# Reshaping a minibinder for a cupredoxin domain

The surface this binder covers is made largely of loops, flanked by short stretches of strand and helix, on a cupredoxin domain-containing protein from Halofilum ochraceum. It mixes polar and charged side chains with leucine, methionine and proline. The binder is a 71-residue miniprotein with four helices.

The target sequence: MHNVDPHKSTRPSFTASAIFALSLAATGPVSAAGEHGGGHDDNGGGHSFAFGSPADASEADRTITVTARDTMVFSPDAVSIGKGSTVRFVIENVGQLQHSFTLATPAQQREHEKEMQGMSMDRMAGHMDNDPNGIVVQPGETGSITWRFTEATKVQFACHIPGHYPAGMKGSIRVK

The starting binder: MSLEEFYEEFVENFYKMSDEEKKKVLEKFKEDYIKNPDDKVIKRVFKIIVAKMAQLPGFKGLKELIKLIEQ

Predicted complex (target, then binder):
């Protein structure tokens, strides 16, 4: 039975009225997002990334698959990477929402989020598509971004689709 | 049922709701969150609802909701 008043609790061991149910048709996947290759050259102007630079997928030493979910999580949400490695991240969006995957230091992620909160949805999508350190993945699609990590530092990956970063949709990269 | 399985089930069910039902659920969980700001499950569910509603075209009040979940 999927039609339950969300404030009537009969199932979970939780103390609040956090249960609901309704039926909705499943959505089909949209076309794959493909490989993010917009920043192939190392002189990508205007972008300062102390933690490394964009790289081509053919240069990858490792491939890490990350699942993005509409529960506002990435899985895994923590990875370790060797300093000097080139990593291809494959982002599988298994949800029905857009999700982005942006690489930056924690401070840069917070600054980036402030910029995004000031934009319209249309400008935001165009901005994310042009960033060499990020990718937007449509519902049900898989995309990738390849990065060369040159500094032993802490990097985050995060979703900046409206509401997702404030909901905690981020993960950590330890470069060692 | 794990907490993560619970959240996945919540998301699946929430998507099946009409826009009007989603708005009602949002308001009820907002009330629950305000009354129980330290309840991890209520908090997580409310954040998921806000994140989903943020992608609906023409949804008003998003800025205030995001401000609330950032506290």
């Amino acid at each position: 039975m999927h039609n339950v008043d969300p404030h009537k609790s009969t199932r979970p061991s939780f103390t609040a009225s956090a249960i609901f149910a309704l039926s909705l048709a499943a959505t089909g996947p949209v076309s794959a997002a493909g490989e993010h290759g917009g920043g192939h050259d190392d002189n990508g102007g205007g972008h300062s990334f102390a933690f490394g630079s964009p790289a081509d997928a053919s240069e990858a030493d490792r491939t890490i698959t990350v699942t993005a979910r509409d529960t506002m999580v990435f899985s895994p949400d923590a990875v370790s990477i060797g300093k000097g490695s080139t990593v291809r991240f494959v982002i599988e969006n298994v949800g029905q929402l857009q999700h982005s995957f942006t690489l930056a230091t924690p401070a840069q992620q917070r600054e980036h989020e402030k910029e995004m909160q000031g934009m319209s949805m249309d400008r935001m999508a165009g901005h994310m598509d042009n960033d060499p350190n990020g990718i937007v993945v449509q519902p049900g699609e898989t995309g990738s971004i390849t990065w060369r990590f040159t500094e032993a530092t802490k990097v985050q990956f995060a979703c900046h689709i409206p509401g997702h970063y404030p909901a905690g949709m981020k993960g950590s990269i330890r470069v060692k | 049922m794990s907490l993560e399985e619970f959240y996945e089930e919540f998301v699946e069910n929430f998507y099946k709701m009409s826009d009007e039902e989603k708005k009602k659920v949002l308001e009820k969980f907002k009330e629950d969150y305000i009354k129980n700001p330290d309840d991890k499950v209520i908090k997580r569910v409310f954040k998921i609802i806000v994140a989903k509603m943020a992608q609906l075209p023409g949804f008003k009040g998003l800025k205030e909701l995001i401000k609330l979940i950032e506290q």

All structures and binding effects described here are computed, and none is measured.

At the start, the binder's first helix lies against target R69, D70, T71 and Q96, and also reaches target F14. Its third helix runs from target T71 past M72 and H164 to L97 and P162, while its fourth rests on target P166. Each trial makes one or more replacements in the running best, which is initially this design.

## F10Q

What is the expected effect of F10Q on binding? It is expected to diminish binding greatly. Binder F10, in the first helix, has no steady contact with the target, yet the glutamine variant cannot be placed with confidence. Lost contacts don't explain this, though the phenylalanine may help hold the binder's own helices together. F10 stays.

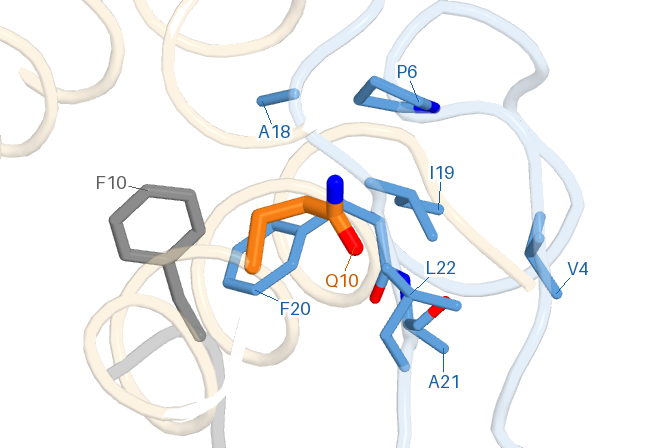
F10Q laid onto the earlier pose near target I19, F20 and L22, with the old side chain gray, the new one orange and target residues blue. Here and below, any dashes link polar atoms that lie close in one sampled model; a bond that most other predictions lack is treated as absent in the text.

## A51H

What does A51H do to the modelled strength of the complex? It weakens it severely. Binder A51, in the third helix, nestles against target M72 and H164, and with histidine there no reliable binding arrangement emerges. The likely reason is space: an imidazole ring needs far more room than a methyl group. The replacement is dropped.

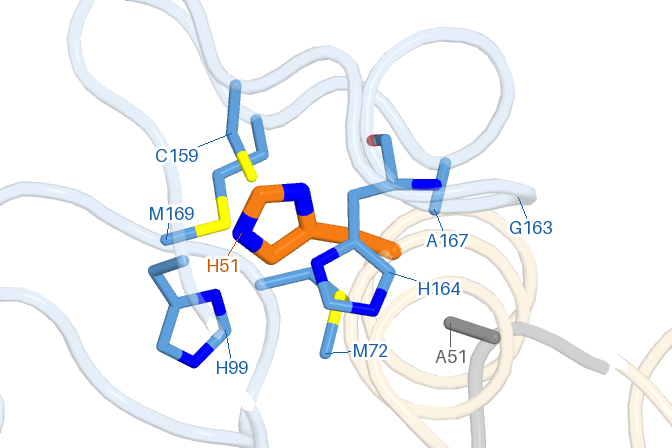
A51H laid onto the earlier pose, beside target M72, H164 and A167.

## N13Y

Does N13Y raise, lower or preserve predicted binding? It roughly preserves it. Neither asparagine nor tyrosine at this first-helix position keeps a steady hold on the target, although the binder settles differently. The added ring seems to find no partner, and the running best is unchanged.

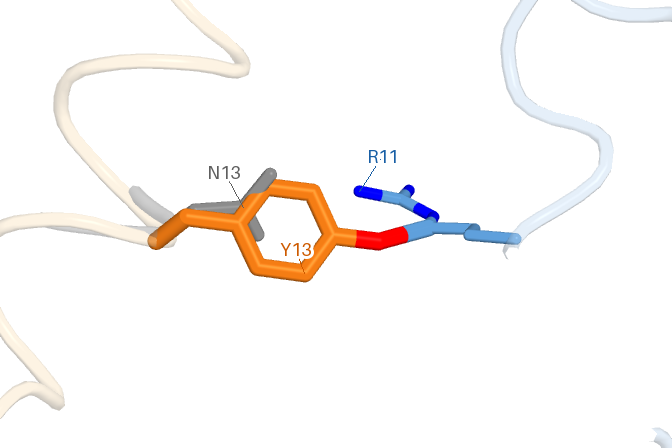
N13Y near target R11, with the old binder laid onto the new pose.

## E9D and F29L

Is it a gain, a loss or no change from E9D with F29L? The prediction is a loss. In the first helix, binder E9 only grazes target F20, and the shorter aspartate has no lasting contact. Position 29, in the second helix, has none before or after.

The binder shifts, bringing its A51 against target G163 but pulling its V11 off target D70 and T71. Aspartate is a poorer helix former than glutamate, and leucine fills less space than phenylalanine, so either could be responsible. Neither is kept.

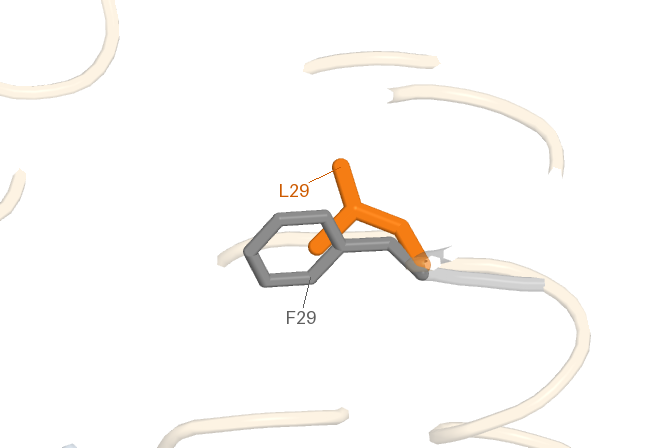
F29L with the old binder laid onto the new pose and no target residue close enough to draw.

## D39Q and R44Y

Is D39Q with R44Y predicted to be favourable for binding? No, it is unfavourable. Binder position 39 lies in a loop and has no regular target contact with either side chain. Binder R44, in the third helix, hydrogen bonds to the backbone of target T71, and tyrosine keeps such a bond in a shifted pose.

The contacts therefore leave the decline unexplained. Arginine's charge or flexibility may matter, but the loop replacement could also be the cause. The pair is set aside.

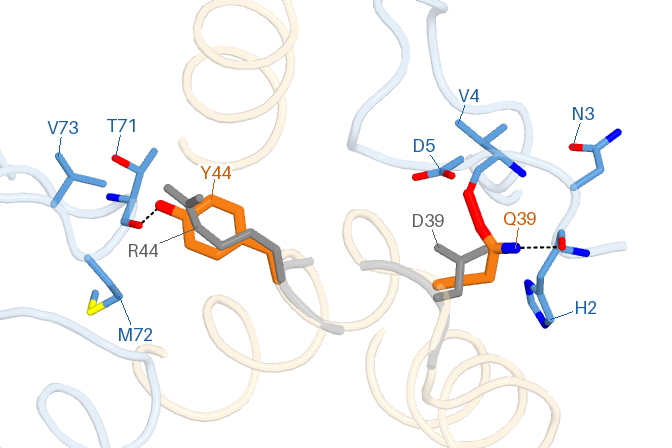
R44Y and D39Q, with target V4, T71, M72 and V73.

## Q55L

How is Q55L expected to affect binding? It should diminish it. Binder Q55, in the third helix, lies against target L97, while leucine only brushes that residue. As the pose moves, binder E70 also leaves the like-charged target E113, but any relief is evidently not enough.

A hydrophobic neighbour does not automatically call for a hydrophobic replacement. Glutamine's longer reach and polar tip may fit this spot better, and Q55 remains.

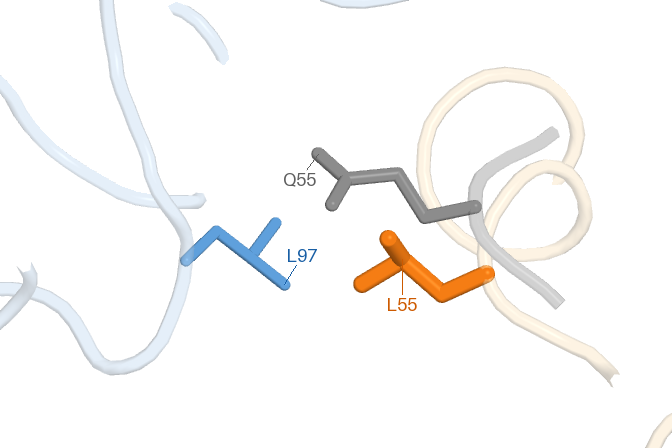
Q55L beside target L97, with the old binder laid onto the new pose.

## I69Y

What happens to the computed strength of the complex with I69Y? It weakens sharply. Binder I69, in the fourth helix, leans on target P166, a natural match of two nonpolar surfaces. The tyrosine variant has no dependable docked structure, perhaps because its long, rigid side chain cannot fit the same space. I69 is retained.

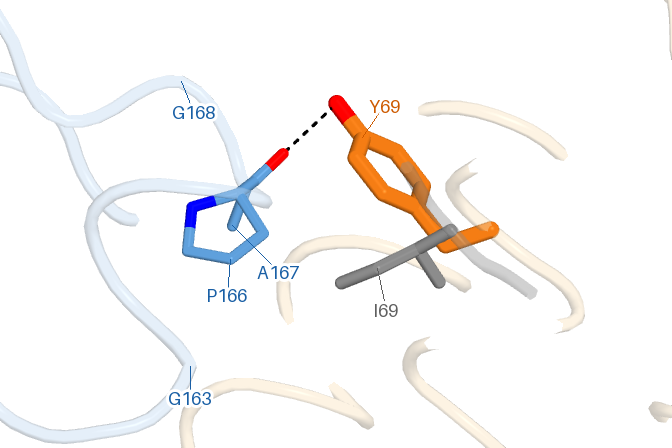
I69Y with target G163, P166 and A167.

## Y15N

Does Y15N raise, lower or preserve binding in the model? It raises it. Binder Y15, in the first helix, hydrogen bonds to target D70 and presses against both D70 and Q96. Asparagine gives these up for a hydrogen bond to Q96. In the new pose, binder I66 leaves target G163, and binder E70 moves away from the negative charge of target E113.

Contact is lost, so the benefit may come from how the binder sits once the bulky ring is gone. The Y15N design becomes the running best.

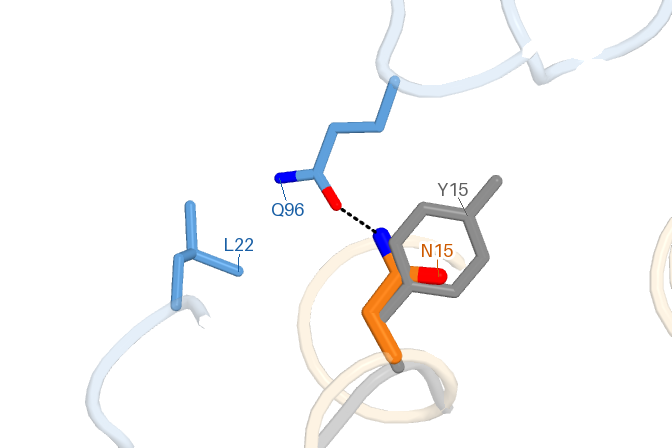
Y15N near target L22 and Q96, with the old binder laid onto the new pose.

## A51G and K52I

Gain, loss or no change from A51G with K52I? A gain is predicted. Both positions are in the binder's third helix. Where alanine rests on target M72 and H164, glycine makes a backbone hydrogen bond to H164. Next door, K52 has a salt bridge to target D70 in the running best, and isoleucine trades it for nonpolar contact with target L97.

The binder moves, its Q55 gains a hydrogen bond to the backbone of target Q98, and its I66 returns to target G163. Removing the methyl group plausibly lets the helix approach more closely, which would agree with the A51H result. The two contributions cannot be separated, and both replacements enter the running best.

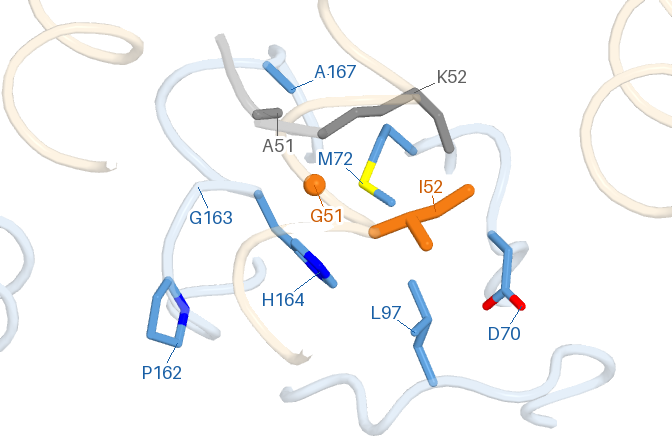
A51G and K52I, with target D70, M72, L97 and H164.

## E8I and N15H

Do the predictions favour E8I with N15H? No, the pair is strongly unfavourable. Binder E8, in the first helix, forms a salt bridge with target R69 and lies against T71. Binder N15, further along that helix, by now makes only glancing contact with target D70 and Q96.

The variant yields no trustworthy complex. Isoleucine cannot pair with arginine's charge, which makes E8I a reasonable suspect, but the histidine may contribute too. Both are discarded.

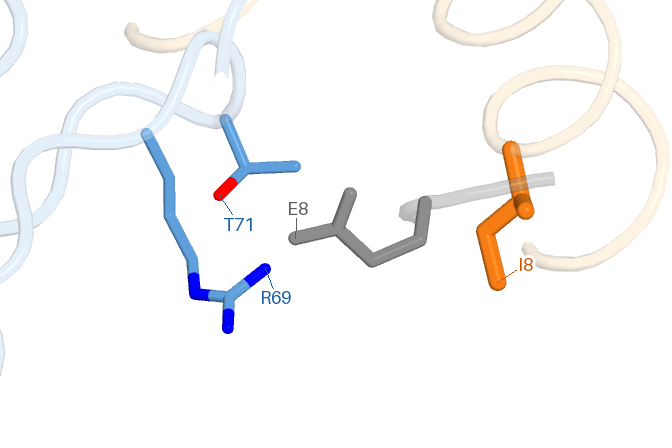
E8I laid onto the earlier pose, beside target R69 and T71.

## I48W

What effect should I48W have on binding? It is expected to diminish it greatly. Binder I48, in the third helix, sits against target T71. Tryptophan keeps that contact, reaches target M72 and adds a hydrogen bond to the T71 backbone.

But the binder shifts, its V11 loses T71, and its R44 loses its own bond to that backbone. The large ring appears to make its contacts at its neighbours' expense. The running best keeps I48.

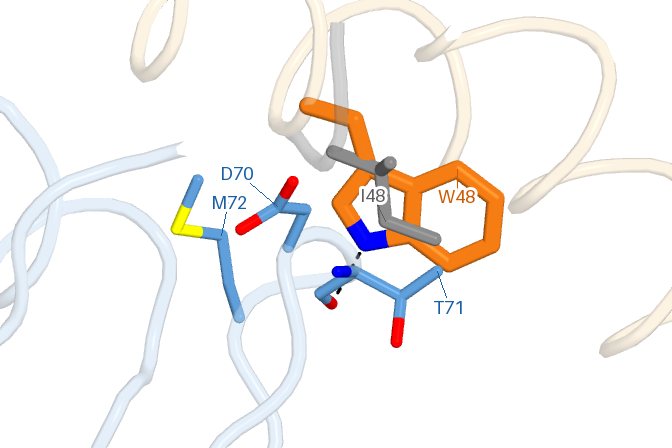
I48W with target D70, T71 and M72.

## E9Q and R44F

What does E9Q with R44F do to the predicted strength of the complex? It weakens it drastically. Binder E9 has no steady target partner here, whereas binder R44 hydrogen bonds to the backbone of target T71. The variant finds no convincing position on the target.

Unlike arginine or tyrosine, phenylalanine has no side-chain hydrogen bond donor. That offers an explanation, although E9Q is not ruled out. Neither replacement goes forward.

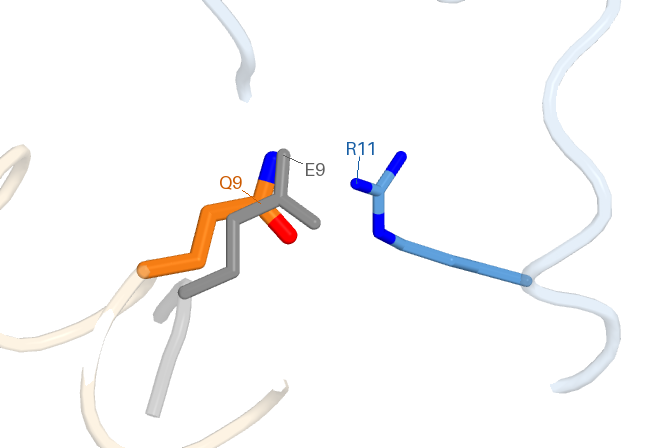
E9Q laid onto the earlier pose, near target R11.

## E9M and L62Y

Does E9M with L62Y raise, lower or preserve computed binding? It lowers it by a wide margin. Binder position 9 again has no lasting contact, before or after. Binder L62, in the fourth helix, fits against target P162, but tyrosine merely skims P162 and M119. The pose changes, and binder F6 loses target F14.

As at position 69, an aliphatic side chain may suit the target's proline better than tyrosine does, though the methionine clouds that inference. The running best stands.

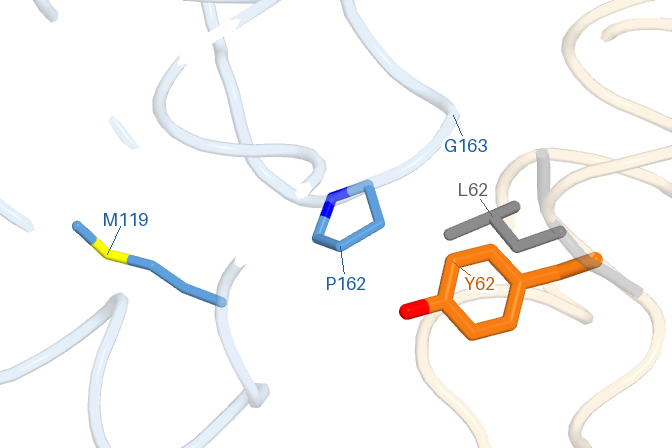
L62Y with target M119, P162 and G163.

## F29W

Gain, loss or no change from F29W? Essentially no change is predicted. Binder F29, in the second helix, has no steady target contact, and tryptophan just grazes target P12 in a shifted pose. This peripheral position seems to tolerate a larger ring without profiting from it, so F29 stays.

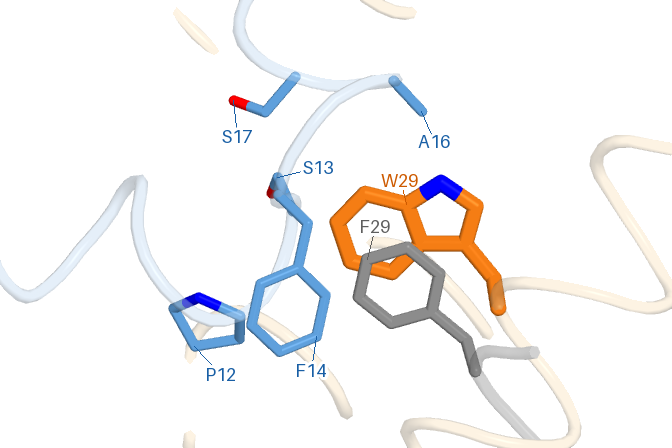
F29W near target P12, S13 and F14.

## V11A and N15L

Is V11A with N15L a favourable change in the model? Yes, it is favourable. In the first helix, binder V11 rests on target D70 and T71, which alanine scarcely reaches. One turn along, binder N15 lightly touches target D70 and Q96, while leucine settles against both and against L97.

The binder repositions, and its E8 gains a hydrogen bond to target T71. Its Q55 swaps a bond to the backbone of target Q98 for one to the backbone of P162, and leaves I161. Binder F6 loses target F14.

Trimming one side chain may make room for the other to fit, with leucine supplying nonpolar contact without tyrosine's bulk. Neither replacement is tested alone, and both join the running best.

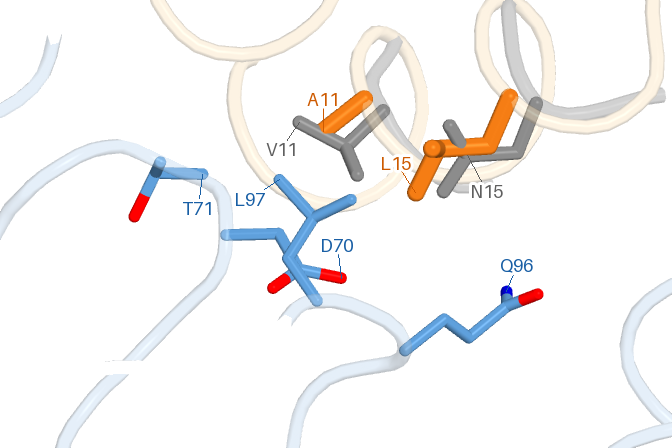
N15L and V11A beside target D70, T71, Q96 and L97, with the old binder laid onto the new pose.

## What this target wants from a binder

The best design overall carries V11A, Y15L, A51G and K52I. It is predicted to bind far better than the starting design, and its interface is modelled with confidence.

Its sequence: MSLEEFYEEFAENFLKMSDEEKKKVLEKFKEDYIKNPDDKVIKRVFKIIVGIMAQLPGFKGLKELIKLIEQ

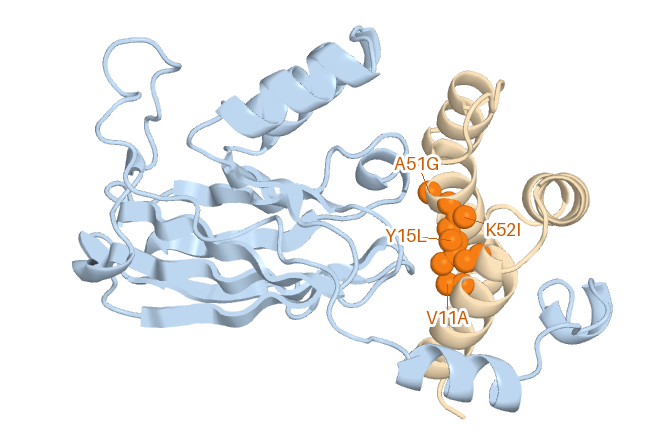
The whole final complex, with the target pale blue, the binder pale orange and side chains that differ from the start as orange spheres.

Around target R69 and T71, the predictions favour an acidic side chain at binder position 8, a hydrogen bond donor such as arginine at 44, and isoleucine at 48, with binder Y7 also resting on T71. Near target D70, Q96 and L97, they favour something smaller than tyrosine at binder position 15, the best result pairing leucine there with alanine at 11.

Against target H164, the predictions favour very little bulk at binder position 51, where glycine does well alongside isoleucine at 52. Glutamine at binder position 55 serves both target L97 and the P162 backbone. Target P162 and P166 are covered by small or aliphatic side chains, those of binder A54, L62 and I66, and binder I69 and F10 are worth keeping as well.

What the predictions chiefly warn against is bulk in close quarters: tryptophan at binder position 48, histidine at 51, tyrosine at 69 and possibly tyrosine at 62. Larger rings at the peripheral positions 13 and 29 bring no expected benefit. They favour side chains sized to let the whole binder sit well, even when that costs an individual contact.